# Editing a nanobody against an HTH domain protein

Target, an HTH domain protein: MGSPGRKPTVADEDILAVFRQASDPVLTTQEVSNELEIGHRGTFDRLKKLVEMDDLSMKKVGDTGAVWWYPAALRNKYQS

Starting nanobody, numbered sequentially along the chain: EVQLVESGGGLVQAGGSLRLSCVASGITLDLNPMAWYRQPPGNERDWVATIIDDMPFIADSVKGRFTVSRDNAKNTLYLQMNSLEPEDTATYYCWDYGGQIWGQGTLVTVSS

This is the structural model for those sequences.
Amino acid sequence: MGSPGRKPTVADEDILAVFRQASDPVLTTQEVSNELEIGHRGTFDRLKKLVEMDDLSMKKVGDTGAVWWYPAALRNKYQS
Amino acid sequence: EVQLVESGGGLVQAGGSLRLSCVASGITLDLNPMAWYRQPPGNERDWVATIIDDMPFIADSVKGRFTVSRDNAKNTLYLQMNSLEPEDTATYYCWDYGGQIWGQGTLVTVSS
């Protein structure tokens, strides 16, 4: 109701929540895309931006493209 | 062609230790994140441990008892399992995130 006439978008917090809730610590672009209802390319662009902001980490892998993980969430699980 | 072959499973008494190996062929492990999963009898596969660029991540249920490591010269992923409990009984699988490839599995049975 308070949103300024802009269509709902997936917030960065919604993306990071996918990683916090996943049983698997490492997700492909498609796995993240499936949880967010954003297309593969849109998801990739959002994930890359989060990597540039030091919120996520990524590694390019073989023929499947890229995998991503959320170090802060993993540190919390690993340390707690 | 890419193959992952797990070994090192077997029957062990509670409190014991095993080291599982996963030998890769057709890929170079140091380029790919790798994981261990396990499937208890009659249940779904559960994540156990992941290694990314020699950084290990371990599931809470086995933290402090299991460690994951990799020997890139041998193209081999390891899972060291200590203080084994009957609840650790499962088929253990090696997983290549990049190739989306499972190994055949190696059975670990922990008797009380």

All structures and binding effects here are model predictions, so experiments could show something different.

## F57L

For the F57L variant, predicted binding stays about level with the starting design, our first reference. In CDR2, phenylalanine rests on target L74, while the more flexible leucine also reaches P25 and Y78. Binder K63 loses its packing against target Y78, which may offset that gain. The edit is not kept.

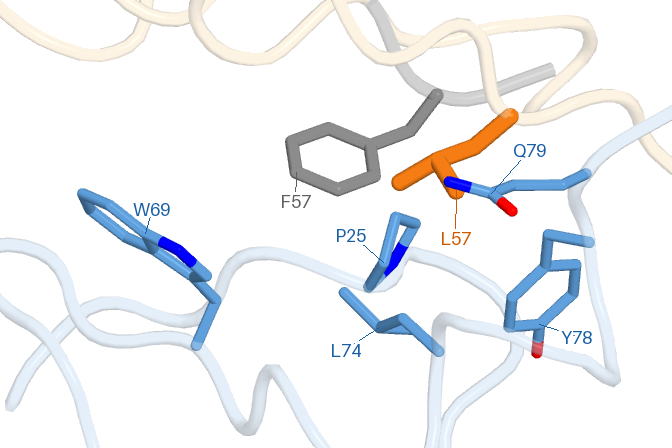
F57L near target P25, L74 and Y78, with the old side chain gray, the new one orange and target residues blue. Throughout, dashed lines are the polar contacts of just the one model drawn; the description keeps to bonds found in a majority of the models.

## L31F

If L31F is tested, it is expected to tie with the reference. This CDR1 leucine only grazes target K59, and phenylalanine finds no stable partner. Binder P33 loses target V67 and binder D53 loses its salt bridge to K59, with surprisingly little effect. L31 stays.

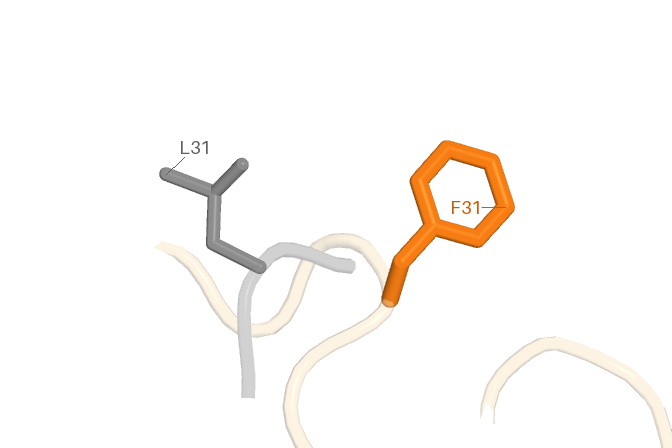
L31F, with the old binder overlaid on the new pose and no target residue close enough to draw.

## P56E

I'd call P56E neutral for predicted binding. Neither residue at this CDR2 position touches the target consistently, so the new charge apparently has nothing to pair with. Binder K63 again stops packing on target Y78. The reference is unchanged.

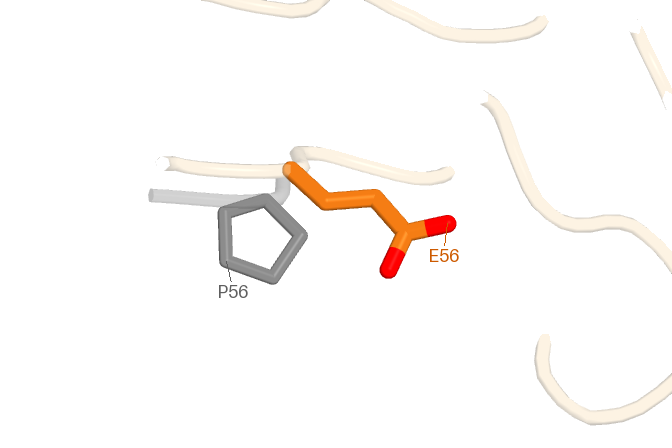
P56E, with no target residue close enough to draw.

## I58V and G98D

With I58V and G98D together, modelled binding holds roughly steady. Either residue at CDR2 position 58 just brushes target Y78. In CDR3, glycine's backbone hydrogen bond to target T64 gives way to faint aspartate contacts with K60, V61 and G62, and binder P33 loses V67. Neither edit is kept.

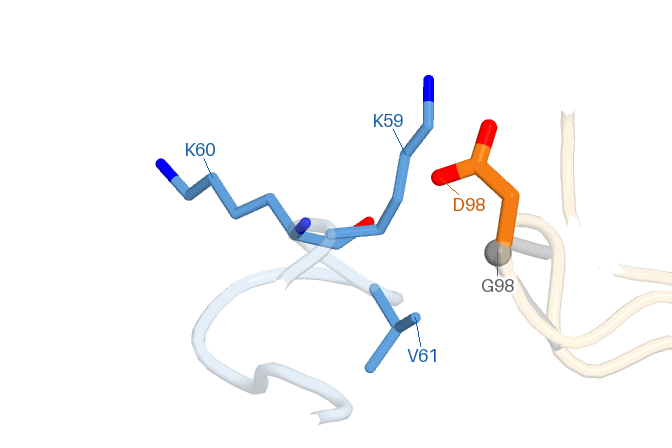
G98D near target K59, K60 and V61, with the old binder overlaid on the new pose.

## P33V

P33V is predicted to come out ahead of the reference. The CDR1 proline sits on target V61 and V67. Valine keeps both and adds K59, so its compact, branched side chain probably covers this largely nonpolar strand surface better. This variant becomes the reference.

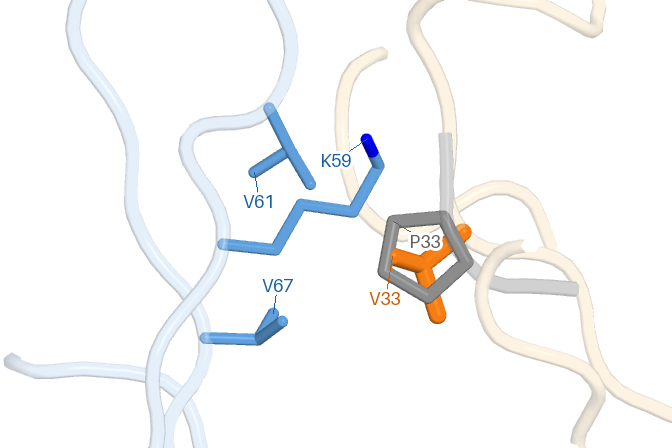
P33V beside target K59, V61 and V67.

## I52V and F57L

I'd call I52V plus F57L a winner for predicted binding. Binder position 52 keeps target V26 and W69 despite losing a methyl group. At 57, phenylalanine lies against target W69 and L74, whereas leucine nestles among P25, L74, K77 and Y78.

That broader packing is a plausible explanation, but F57L alone was neutral earlier, so its surroundings seem to matter. Both edits join the reference.

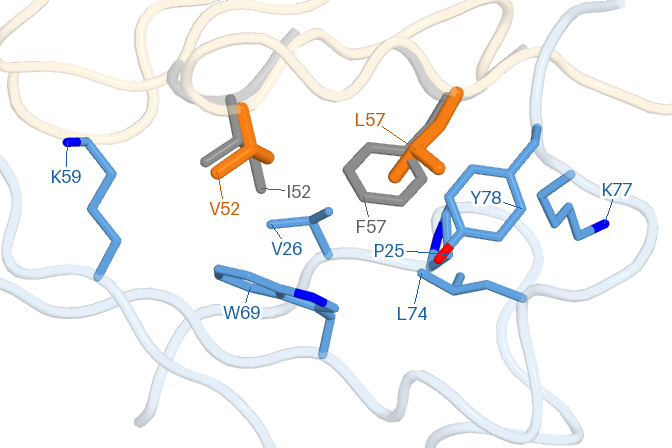
I52V and F57L among target P25, V26, W69, L74, K77 and Y78.

## Y97E

For the Y97E variant, predicted binding deteriorates sharply. The CDR3 tyrosine hydrogen-bonds to target D24 and lies against V26 and V67. Glutamate removes the ring and would put a negative charge near D24. That explanation is tentative, because the model cannot place this variant reliably. Y97 stays.

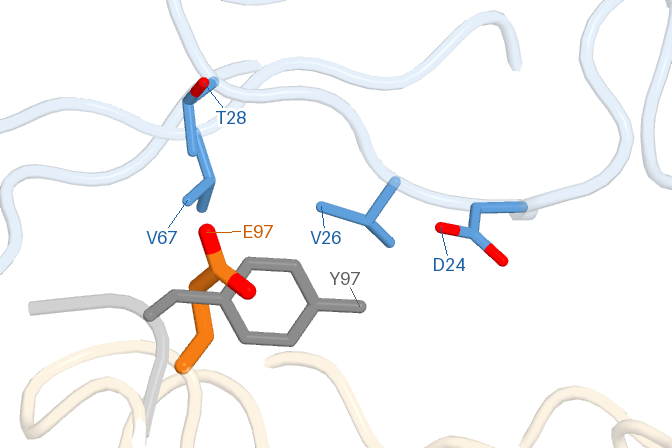
Y97E with target D24, V26, T28 and V67.

## M55V

If M55V is tested, it is expected to fall behind the reference. The long CDR2 methionine reaches target W69, L74 and Y78, while valine makes no lasting contact. It is probably too short for this hydrophobic patch, and M55 stays.

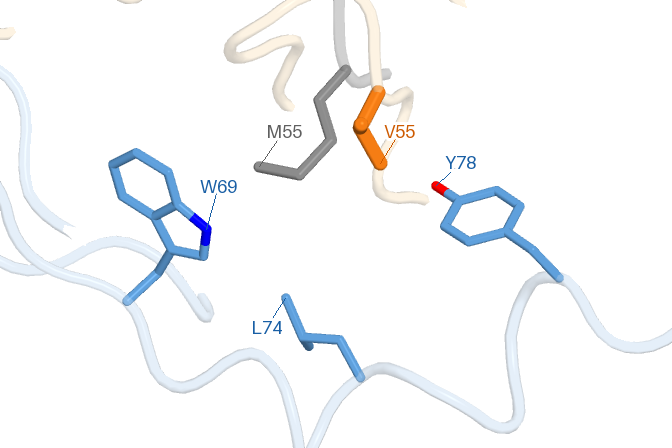
M55V near target W69, L74 and Y78.

## D53Q

I'd call D53Q a loser for predicted binding. The CDR2 aspartate packs against target K59 and forms a salt bridge with it. Neutral glutamine rests on W69 instead, which apparently does not repay the lost charge pair. D53 stays.

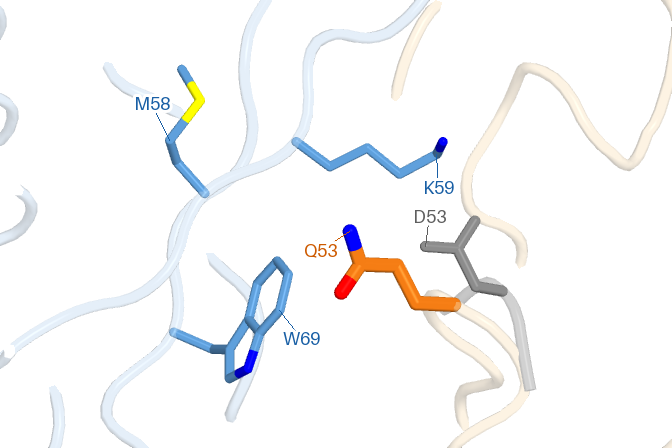
D53Q near target M58, K59 and W69.

## D53T and I58M

With D53T and I58M, modelled binding drops steeply. Threonine cannot form the salt bridge and hardly touches target K59. In the reference, binder I58 now makes a backbone hydrogen bond with target K77 and packs on Q79, but methionine only skims Y78. That tyrosine also loses binder L57 and gains K63. The blame cannot be divided between the edits, and both are dropped.

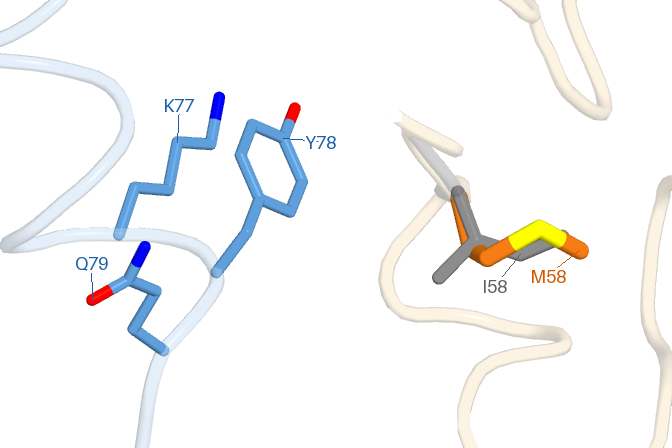
I58M near target K77, Y78 and Q79.

## L57E

L57E is predicted to land far behind the reference. Glutamate keeps target P25 and forms a salt bridge with R75, but gives up leucine's packing on L74, K77 and Y78. The pose shifts, and binder W47 gains a hydrogen bond to target D24. The new polar contacts seem a poor trade for a well-seated hydrophobic side chain, so L57 stays.

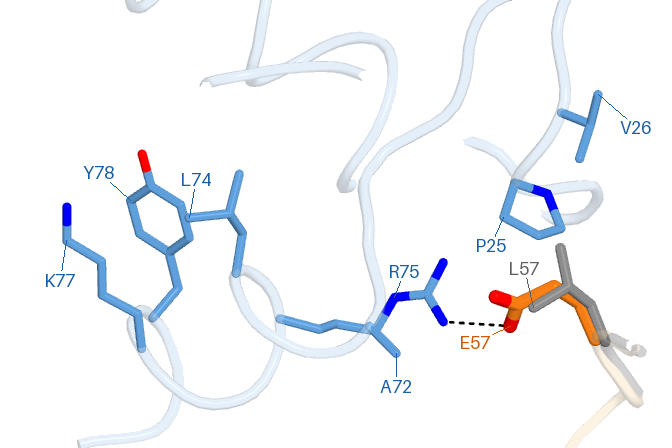
L57E among target P25, L74, R75, K77 and Y78.

## Y97R and G98V

I'd call Y97R plus G98V a heavy loser for predicted binding. Arginine forms salt bridges with target D24 and E31, packs on V26 and hydrogen-bonds to its backbone, but loses tyrosine's contact with V67. Valine presses on target V61, which glycine only grazed, while binder V33 loses V61. Binder T50 gains a hydrogen bond to D24.

These contacts look attractive and do not readily explain the drop. The missing ring or crowding at 98 could contribute. Neither edit is kept.

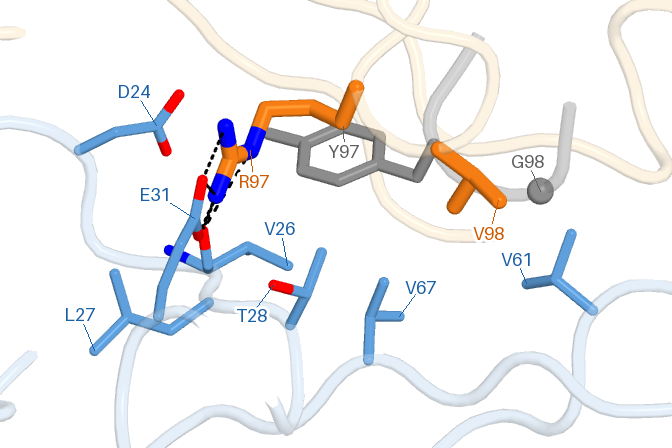
Y97R and G98V near target D24, V26, E31, V61 and V67.

## G98D

For G98D alone, predicted binding weakens greatly. Where glycine barely meets target V61 and G62, aspartate packs on V61 and hydrogen-bonds to the G62 backbone. A charge beside a nonpolar residue, or lost backbone freedom, may be costly. The edit was tolerated alongside I58V in the starting design, so any such penalty depends on context. G98 stays.

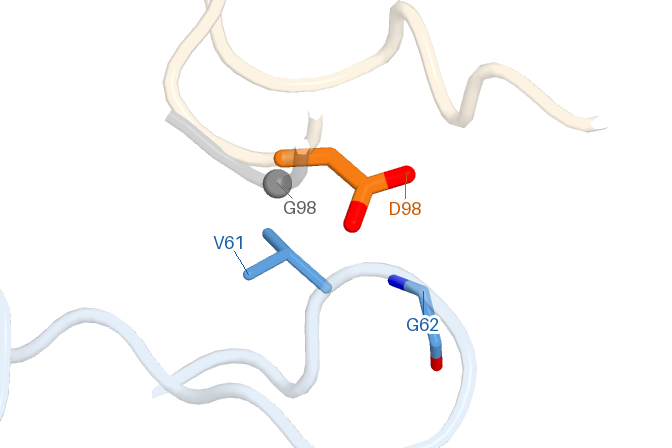
G98D beside target V61 and G62.

## V52I

If the reversion V52I is tested, it is expected to finish level with the reference. Both residues pack on target V26 and W69, although binder T50 loses V26 with isoleucine present. This suggests that F57L supplied most of the earlier pair's gain once V33 was in place. V52 stays.

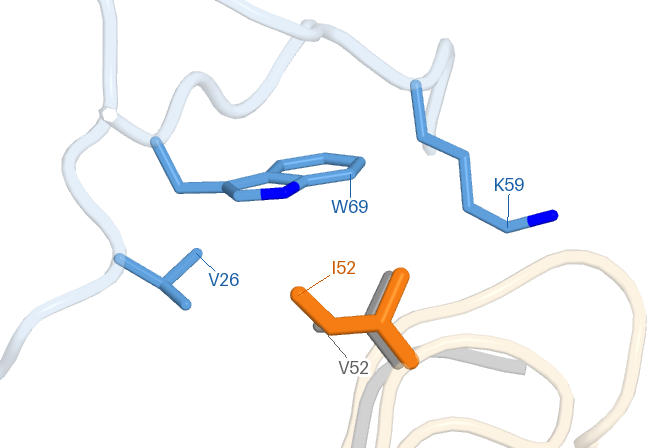
V52I near target V26, K59 and W69.

## D53I and G98S

I'd call D53I plus G98S a major loser for predicted binding. Isoleucine cannot pair with the charge of target K59, and serine adds a side chain where glycine lay close to V61 and G62. No trustworthy pose emerges, so the new contacts and each edit's share are uncertain. Both are dropped.

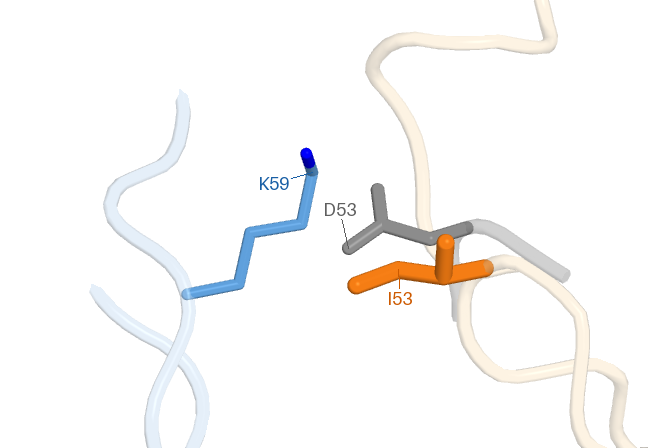
D53I near target K59.

## P56T

For the P56T variant, predicted binding improves. In this reference, binder P56 packs on target Q79. Threonine keeps that contact and adds a backbone-to-backbone hydrogen bond with it.

Proline has no backbone NH and restricts the chain's shape, so replacing it may let the two backbones pair. Glutamate also has an NH, but was tried when this position had no steady target contact. This variant becomes the reference.

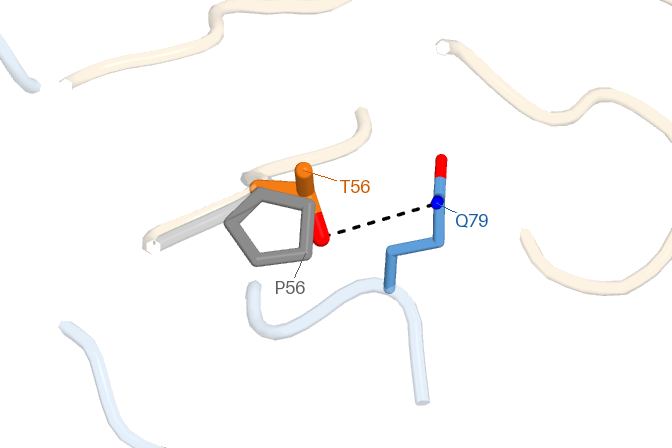
P56T beside target Q79.

## D53A and I58L

D53A with I58L is expected to finish well behind the reference. Alanine loses target K59, and leucine trades isoleucine's hold on K77 and Q79 for a glancing touch on Y78. The pose shifts: binder D30 takes over the K59 salt bridge, V33 leaves target V61 and V67, and W47 swaps target S23 for Y78. Either edit could be responsible, and neither is kept.

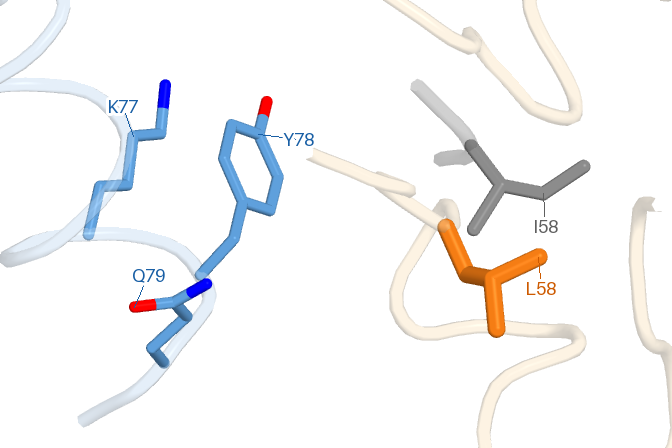
I58L near target K77, Y78 and Q79.

## V33I

I'd call V33I a big loser for predicted binding. Isoleucine touches the same target residues as valine (K59, V61 and V67), so the contacts do not explain the result. The extra methyl group may overfill a snug site. V33 stays.

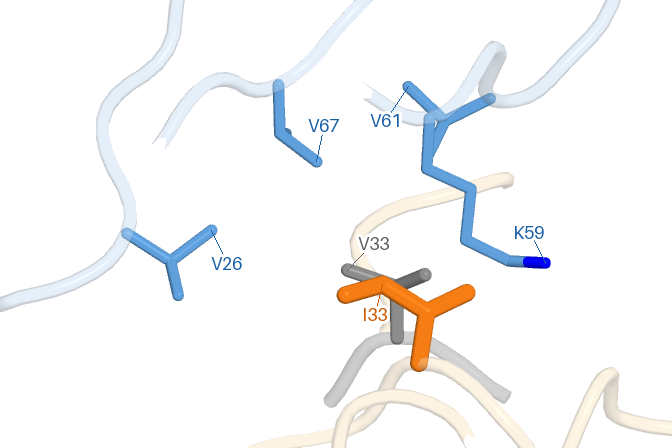
V33I among target V26, K59, V61 and V67.

## What this target wants from a binder

The best design carries P33V, I52V, P56T and F57L. It has a confidently modelled interface and is predicted to bind far better than the starting nanobody.

Final sequence: EVQLVESGGGLVQAGGSLRLSCVASGITLDLNVMAWYRQPPGNERDWVATIVDDMTLIADSVKGRFTVSRDNAKNTLYLQMNSLEPEDTATYYCWDYGGQIWGQGTLVTVSS

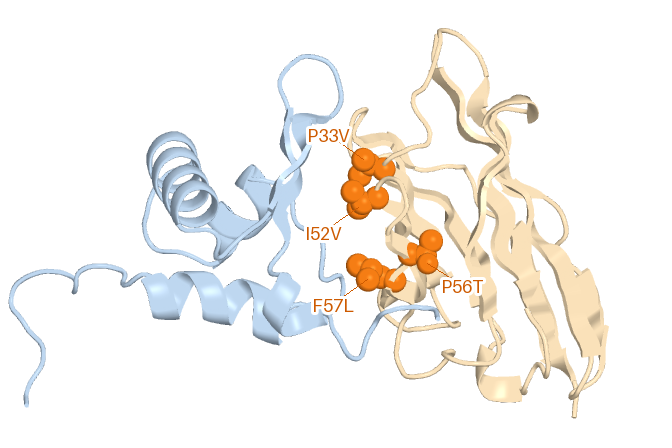
The final complex, with the target pale blue, the binder pale orange and side chains that differ from the start as orange spheres.

The predictions favor hydrophobic side chains of the right size. That means valine at binder position 33 against target K59, V61 and V67, and valine or isoleucine at 52 against V26 and W69. Methionine at 55 and leucine at 57 cover the patch around target L74 and Y78.

They also favor specific polar partners: binder D53 for target K59, and Y97 for D24, with its ring on V26 and V67. Binder T56 and I58 pair with the backbone of target Q79 and K77, though I58 was never edited alone. Framework residues, all untested, complete the surface: Y37 and W47 meet the target loop around D24, as does CDR2's T50, while K63, T67 and V68 meet the target's tail.

On this interface, the predictions argue against enlarging 33, shortening 55, removing the charge at 53, putting charges at 57 or 97, and replacing glycine at 98. New salt bridges do not rescue the variants that give up hydrophobic packing to make them.